# Mutating a minibinder against glucose-1-phosphate adenylyltransferase

The target was glucose-1-phosphate adenylyltransferase from a Verrucomicrobiota bacterium.

Target sequence: MDVTNELPKFNFFDMSAPVFSRPRFLPASKINGAIIDHAVISDGCILNRATITHSIVGVRCFVGAGTLLDRSILLGSDYYESMESILENERLGRPRIGIGCNTKIDNTIVDKNARIGDNVVISPAGKPDKVDHPLYYIRDGIVIIPKNAVIPHGTII

Starting binder sequence: SYSEKEARELAKRLKKVSQGEEKDEEYIENLKEAAKFILSEPNGVKKFGEAIKELEKEEEKEEKKN

The two are predicted to dock like this:
Amino acid sequence: MDVTNELPKFNFFDMSAPVFSRPRFLPASKINGAIIDHAVISDGCILNRATITHSIVGVRCFVGAGTLLDRSILLGSDYYESMESILENERLGRPRIGIGCNTKIDNTIVDKNARIGDNVVISPAGKPDKVDHPLYYIRDGIVIIPKNAVIPHGTII
Amino acid sequence: SYSEKEARELAKRLKKVSQGEEKDEEYIENLKEAAKFILSEPNGVKKFGEAIKELEKEEEKEEKKN
């Protein structure tokens, strides 16, 4: 039965649940086979077969398959990247907004809208207590990925 | 509780730092200080993660009203 009386505007149960019938600014996070332990995940994320431990994942984060995120803070993204932009960046070999596949990140804070590629390693281990790099900073055992940073595929920090 | 109020205040400061355009040493130190505190505190990830989520939901409500 079509309770909304319209196609394609069919709304299953549209008169029943305020939460269900009311548009949200952010959707719930989609978790596709991820392992999550001791972590807090905000709304609007897409987490694909990643392992996320002792971490905070802010709004609209994309985390690719095979990625390990430990003792880290992702502040999220201000918007979802368009599919056109994602495909163009893929063609150019540049990361999308978010965290790519098979990346390993620990003891890191990532500010808004950063682009971290596939096969990246981000860790302060074995590094000086203070590092200034064009793409990132290290301070007292924390890697700082600043707002809008682009960490290319394959980068080893 | 005491830790929850401090977590909320830290989350507010972190969001304000993230909204700015400056990437000077103060910006870097603010991000570092927050990360070290959150990652070193017992249950710090849980407390500050939940505070950040609550602030984000409050911002969504304010944006809808506008």

All structures and effects on binding were computed rather than measured, with each outcome reflecting how a structure prediction model judged the interface.

## The faces of helices 2 and 3

The first variant brought I28G, V45I and K57R into the starting design, the initial incumbent. In binder helix 2, I28 had rested against target Y137 and R139. In helix 3, V45 had met target H54, S55 and I56, and K57 had formed a salt bridge with target D43. Predicted binding was greatly reduced. The binder could not be placed reliably, so contacts offered no explanation, although glycine both removes a packing side chain and tends to destabilize helices.

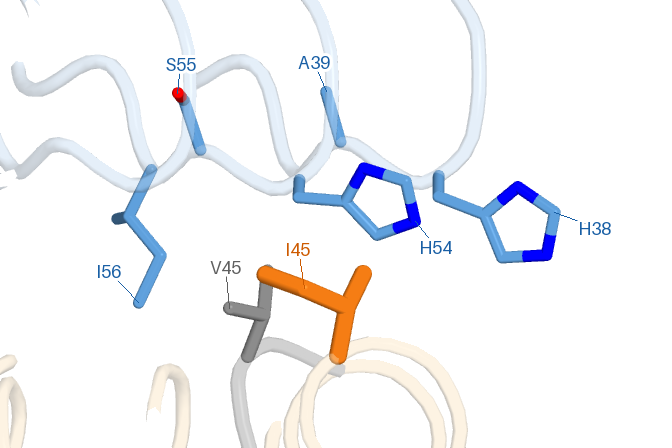
V45I beside target H54, S55 and I56, with the old side chain gray, the new one orange and target residues blue. Throughout, dashed lines are the polar contacts of just the one model drawn; only those that persist from model to model count as bonds in the text.

I28F and L39Y put aromatic rings on helix 2, where I28 had touched target Y137 and R139, and L39 had touched target R71 and I73. This variant scored far below the incumbent. No dependable pose emerged, perhaps because one or both rings were too bulky.

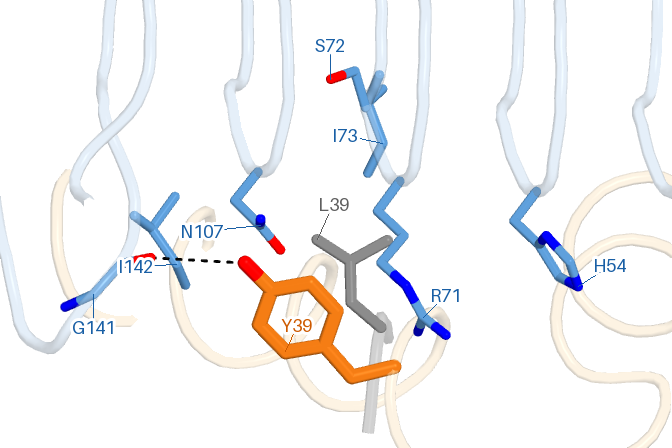
L39Y near target R71, S72 and I73.

E25L, E60K and K64A altered three charged residues. Binder E25 had paired with target R139, E60 had leaned on target L26, and K64 had lain against target P23 and R24, near the like charge of R22. The result was a much poorer predicted binder. L25 could not keep the salt bridge, K60 only grazed target R24, and A64 had no lasting contact. Removing acids from an arginine-rich interface probably outweighed any relief of repulsion.

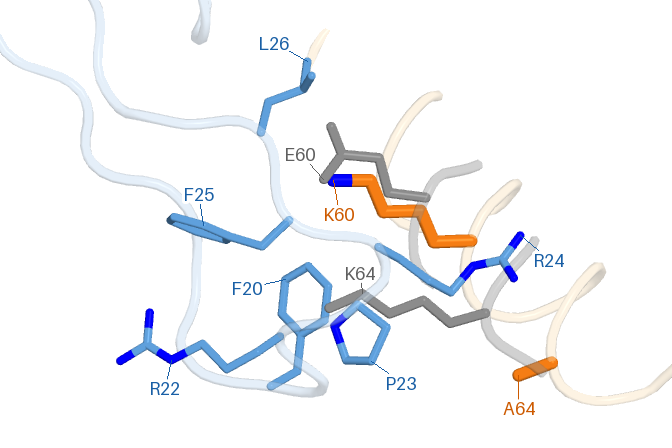
E60K and K64A alongside target R22, P23, R24 and L26.

Next came L31A, G49A and K57E. Binder L31 had nestled against target I109, D111 and I144, G49 had skimmed target V40 and I56, and K57 had paired with target D43. The variant underperformed badly in silico. A31 still reached both isoleucines, but the D43 bridge vanished, the pose shifted, and binder S18 and G20 lost hydrogen bonds. Thinner hydrophobic packing and the charge reversal were both plausible causes.

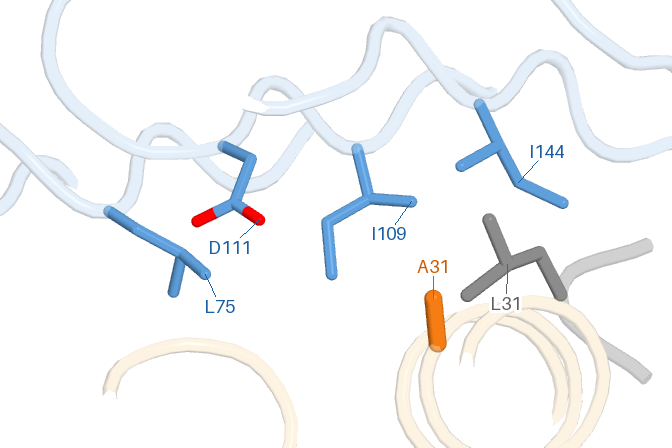
L31A among target L75, I109, D111 and I144.

K36A and E50A shortened a side chain on each helix. Binder K36 had lain along target D140 and I142 and hydrogen-bonded to the D140 backbone, whereas E50 had only brushed target V40. The pair was predicted to be very damaging. A36 scarcely reached target I142, and A50 made no stable contact. The lysine had done more at the interface, making its loss the likelier cause.

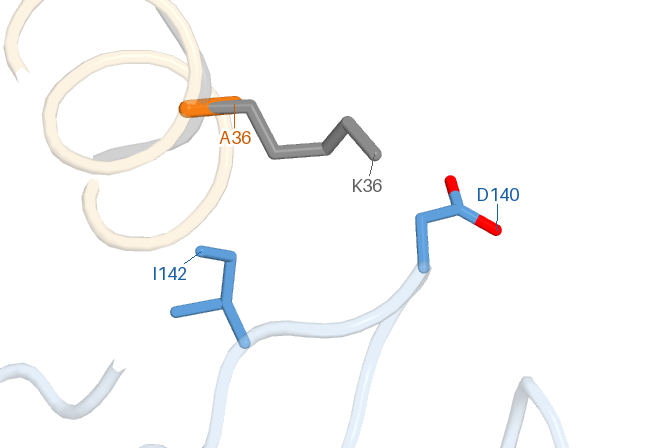
K36A next to target D140 and I142.

Another variant combined I38D, G49S and E50L. Binder I38, in helix 2, had sat against target I73, while G49 and E50 lay at the edge of contact with target V40. It scored far below the incumbent and yielded no trustworthy pose. Putting a charged aspartate against a hydrophobic residue may have been costly, though that mutation was not tested alone.

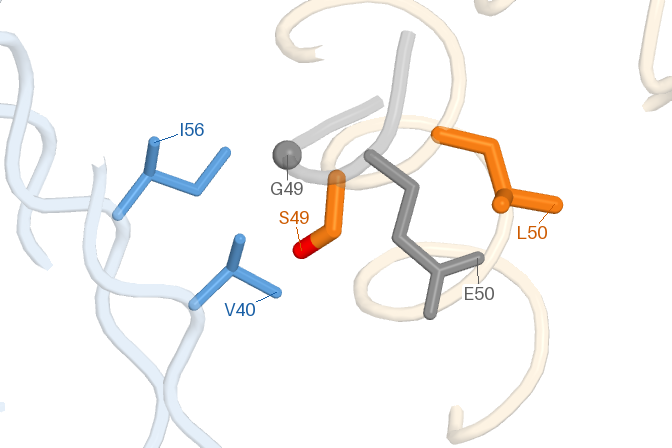
G49S and E50L near target V40 and I56, with the variant laid onto the incumbent's pose.

V45E and E60D both fell in helix 3, where V45 had contacted target H54, S55 and I56, and E60 had contacted target L26. Predicted binding was reduced. In a shifted pose, E45 met target V40 and I56, and binder E59 and D60 formed salt bridges with target R22. These apparently could not make up for hydrogen bonds lost to target D111 and K147.

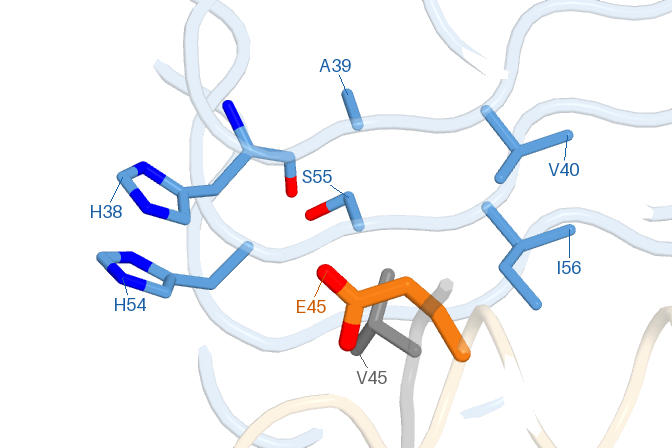
V45E with target V40, H54, S55 and I56.

K32A was then paired with E50L. Binder K32, in helix 2, had lain across target R139 and I142 and formed a salt bridge with D140, while E50 had hardly touched target V40. This variant was a better predicted binder and became the incumbent, carrying both mutations forward. A32 sat against target R139 and I144, and L50 remained marginal. The salt bridge was gone, as was binder K36's hydrogen bond to target D140. A small side chain may have let helix 2 settle more comfortably, but the two mutations' contributions could not be separated.

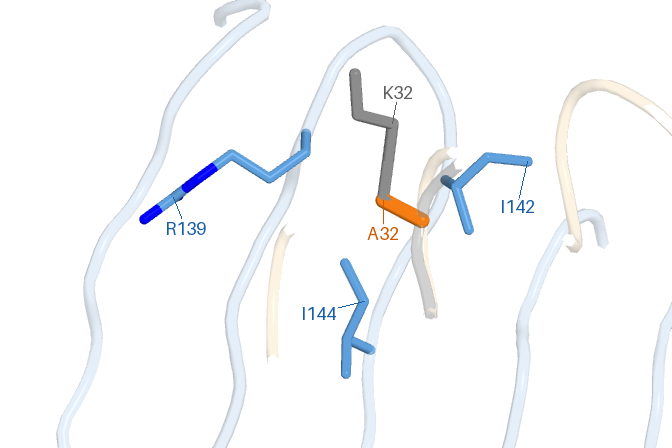
K32A near target R139, I142 and I144, with the old binder laid onto the new pose.

## Around target D111, K147 and the neighboring strands

Y27H and L39Y changed opposite ends of helix 2. Binder Y27 had packed against target D111 and P146 while hydrogen-bonding to D111 and the K147 backbone. Binder L39 had touched target R71 and I73, with a backbone hydrogen bond to R71. Predicted binding fell sharply. H27 held no stable contact, binder K23 let go of target K147, and Y39 traded target I73 for S72. Histidine was probably too short to reach the tyrosine's partners, though Y39 may also have contributed.

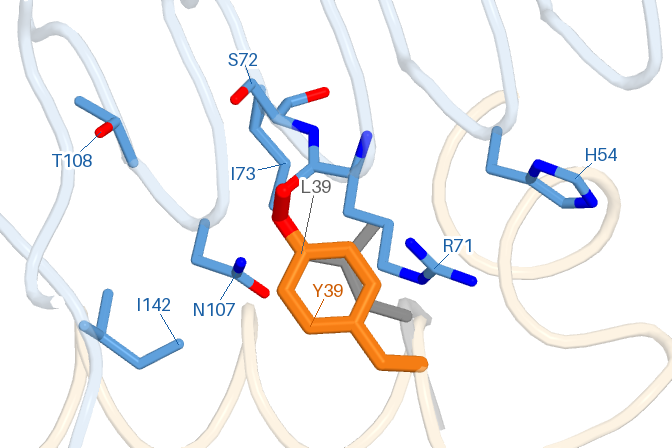
L39Y amid target R71, S72, I73 and N107.

The next mutations were K23M, E29A and E56L. In the binder's loop, K23 had hydrogen-bonded to the backbone of target K147. Binder E29 had paired with target R139, and E56 had rested on target V59. Together they were predicted to be strongly damaging. L56 kept its contact, but M23 only skimmed target Y137, P146 and K147, and A29 lost touch. The missing polar interactions offered a plausible explanation.

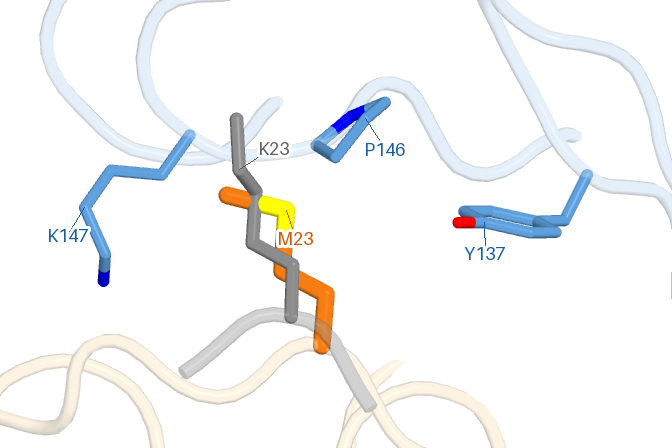
K23M beside target Y137, P146 and K147.

Y27F came with E33P and E62P. Binder Y27 had hydrogen-bonded to target D111 and K147, while neither glutamate had a regular partner on the target. The variant was a far poorer predicted binder. F27 disengaged, binder S18 and K23 lost their hydrogen bonds to target D111 and K147 respectively, and P62 just brushed target F20 and R22. The tyrosine hydroxyl may have mattered, but prolines disrupt helices and could have done harm even away from the interface.

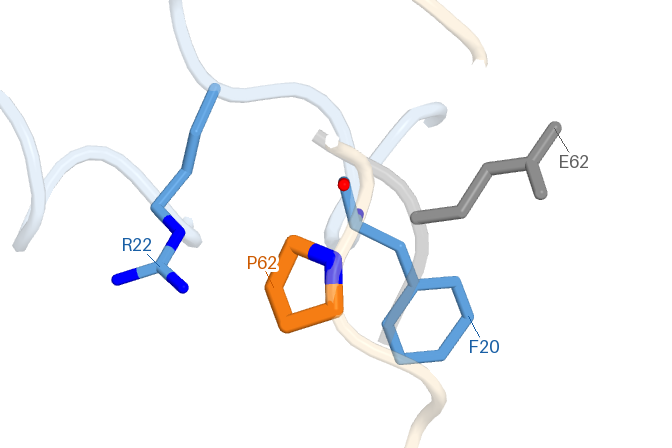
E62P near target F20 and R22, with the old binder laid onto the new pose.

Q19K, A35L and I38Y followed. Binder Q19 had no persistent contact, A35 had fitted against target I109 and I142, and I38 against target I73. The combination underperformed severely in silico. With no reliable pose to inspect, crowding was only a guess: larger side chains at binder positions 35 and 38 could have held helix 2 off the target's strands.

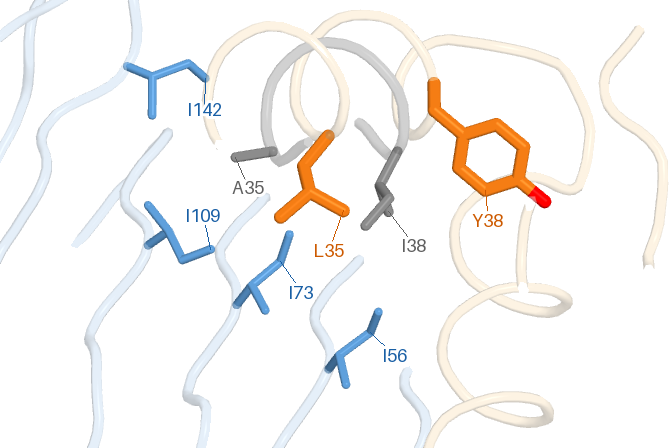
A35L and I38Y near target I73, I109 and I142, with the variant laid onto the incumbent's pose.

L39I and K65N changed a leucine that lay against target R71 and I73 and a lysine with no lasting contact. This variant scored below the incumbent. I39 kept both neighbors and added target N107, but lacked the backbone hydrogen bond to R71. These small differences did not clearly explain the decline.

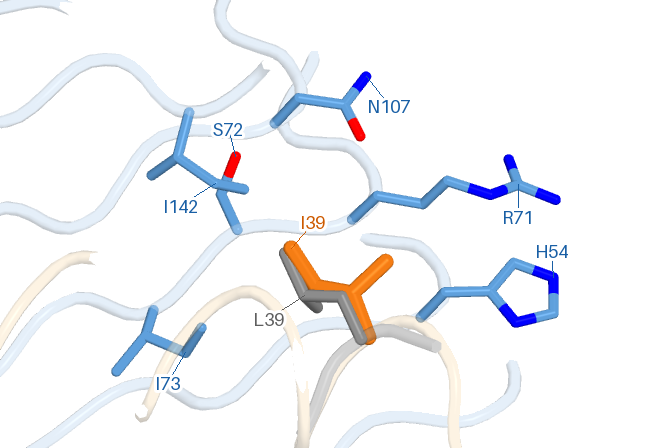
L39I with target R71, I73 and N107.

In the variant with S18V, K61R and E63L, only S18 had held a steady contact beforehand, a hydrogen bond from helix 1 to target D111. Predicted binding was reduced. V18 packed against target D111 and bonded through its backbone to K147, and the pose moved. Valine has no hydroxyl to offer an aspartate, which may have loosened this part of the interface.

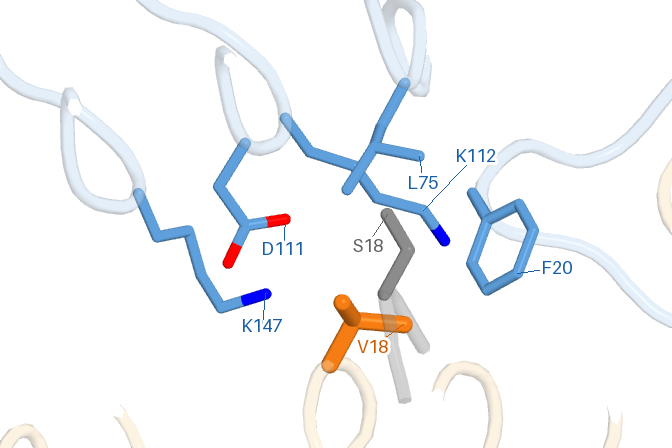
S18V near target D111, K112 and K147.

K15L, L31M and E56Q placed a mutation in each helix. Binder K15 had no stable contact in the incumbent, L31 had touched target I109, D111 and I144, and E56 had touched target V59. The variant outperformed the incumbent in silico and replaced it, so all three mutations joined K32A and E50L. M31 kept both isoleucines and reached target L75, which L15 also grazed. Q56 hydrogen-bonded to the backbones of target V59 and L75, and binder E60 gained a salt bridge with target R60. Methionine's flexible reach and glutamine's ability to donate hydrogen bonds could both have helped, though neither was isolated.

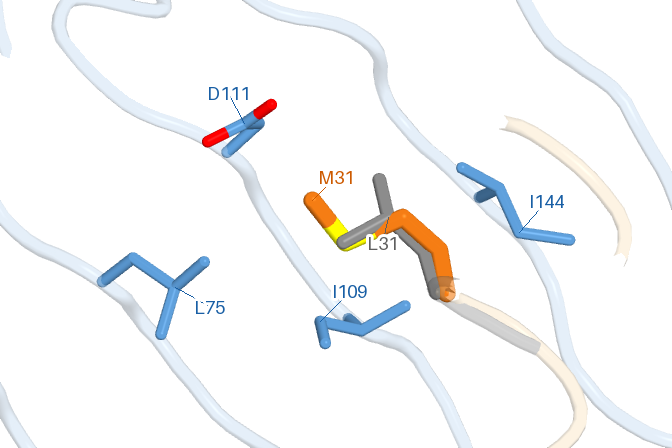
L31M among target L75, I109, D111 and I144.

## The binder's loop and the edges of the interface

K23I, L39I and E59I were made in the new incumbent. Binder K23 had hydrogen-bonded to target K147, L39 had lain against target R71 and I73, and E59 had no regular partner. Predicted binding was essentially unchanged, and the incumbent stayed. I23 packed against target Y137, P146 and K147, perhaps compensating for the lost hydrogen bond in a way the loosely placed methionine had not. I39 exchanged target I73 for N107, and binder E29 lost its bridge to target R139 without an evident net cost.

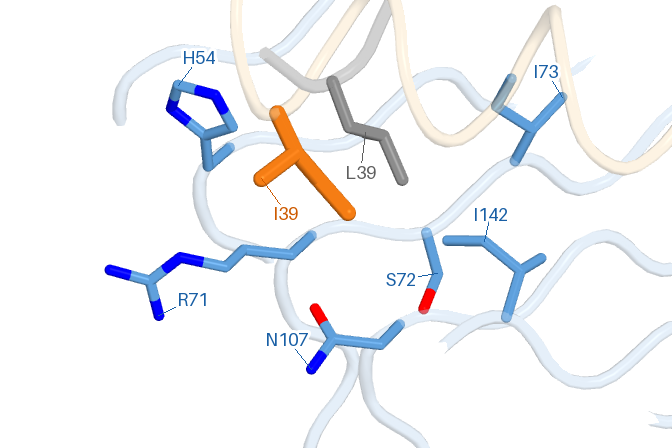
L39I beside target R71, I73 and N107.

E22H, Y27H and I52Q came next. Binder E22 had grazed target K147, Y27 had engaged target D111, P146 and K147, and I52 had rested on target I56. The variant scored far below the incumbent. Neither histidine held a contact, Q52 only skimmed target I56 and L75, and binder G20 and K23 lost their hydrogen bonds to target K147. As with the earlier replacements of Y27, the loop's contacts suffered too, suggesting that the tyrosine helped to position it.

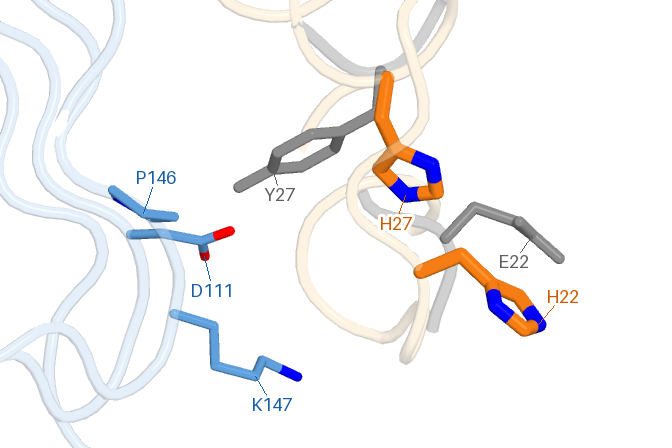
Y27H and E22H near target D111, P146 and K147.

L39I was then combined with K57R. Binder L39 had contacted target R71 and I73, while K57 by now only just reached target D43. The pair was predicted to be tolerated, scoring about level with the incumbent, and was not kept. R57 formed a salt bridge with target D43, whereas I39 retained only target R71. A gain and a loss may have cancelled, or both may have mattered little.

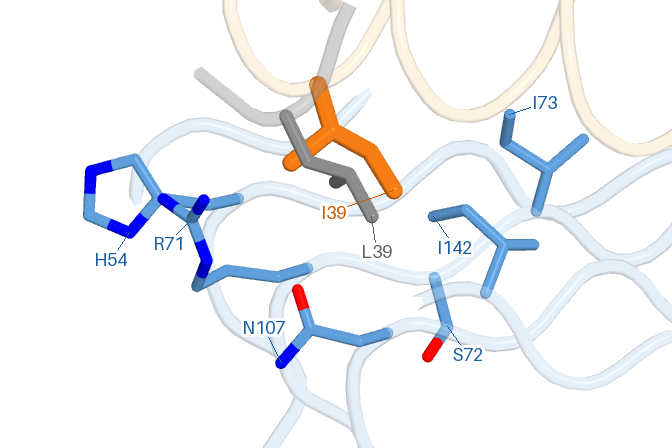
L39I with target R71, S72 and I73.

A related variant carried E21D, L39I and K57R. Binder E21, in the loop, had no lasting contact, L39 had met target R71 and I73, and K57 had brushed target D43. Predicted binding was about the same, leaving the incumbent in place. R57 again paired with target D43, I39 touched only target R71, and D21 stayed free. A backbone hydrogen bond to target K147 was lost at binder G20 and gained at S18. Shortening the acid at position 21 appeared to make little difference.

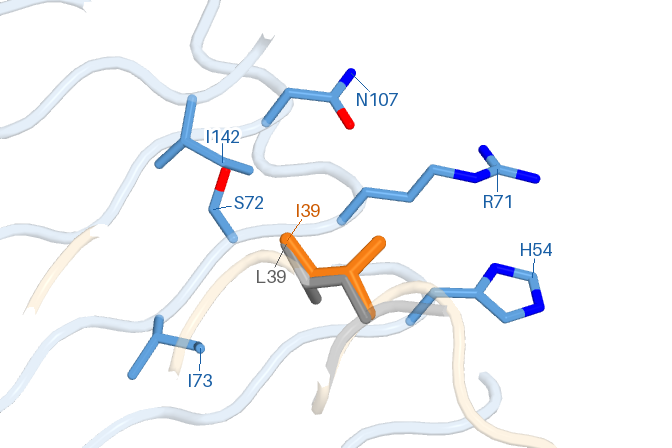
L39I near target R71, I73 and I142.

## The whole interface

The best design carried K15L, L31M, K32A, E50L and E56Q. It was a far better predicted binder than the starting design, and its interface was modelled with confidence.

Final binder sequence: SYSEKEARELAKRLLKVSQGEEKDEEYIENMAEAAKFILSEPNGVKKFGLAIKELQKEEEKEEKKN

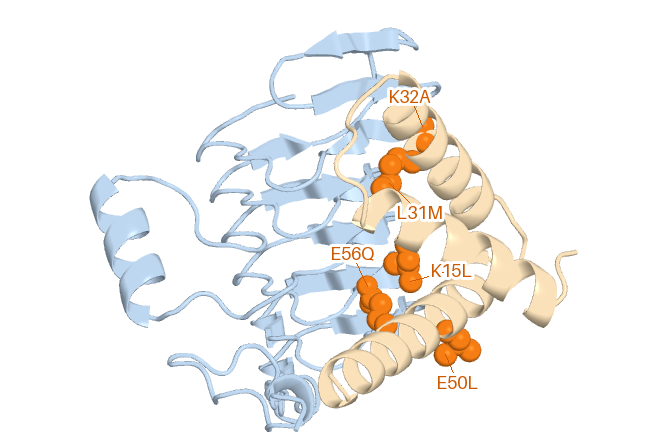
The final complex, with the target pale blue, the binder pale orange and side chains that differ from the start as orange spheres.

The predictions favored a closely fitted hydrophobic face on binder helix 2: I28 against target Y137 and R139, M31 against target L75, I109 and I144, alanines at 32 and 35, and I38 and L39 against target I73. Isoleucine at binder position 39 was tolerated in the final background but showed no advantage.

Beside that face, they favored hydrogen bonding to target D111 and K147, through binder Y27, S18 and the loop between them. Binder position 23 accepted lysine or a well-packed isoleucine. Along helix 3, the preferred design had hydrophobic V45 and I52 on target H54 to I56, with K53 and Q56 bonding to the target's backbone. Its acids E25, E29 and E60 faced target arginines, although adding a salt bridge did not reliably improve predicted binding.

The predictions disfavored variants that replaced binder Y27 or S18, stripped the side chains at 28, 31 or 36, added bulk at 28, 35, 38 or 39, put acids at 38, 45 or 57, or introduced prolines into helices. Because every variant carried several mutations, these preferences were firmer for the combinations than for any single residue.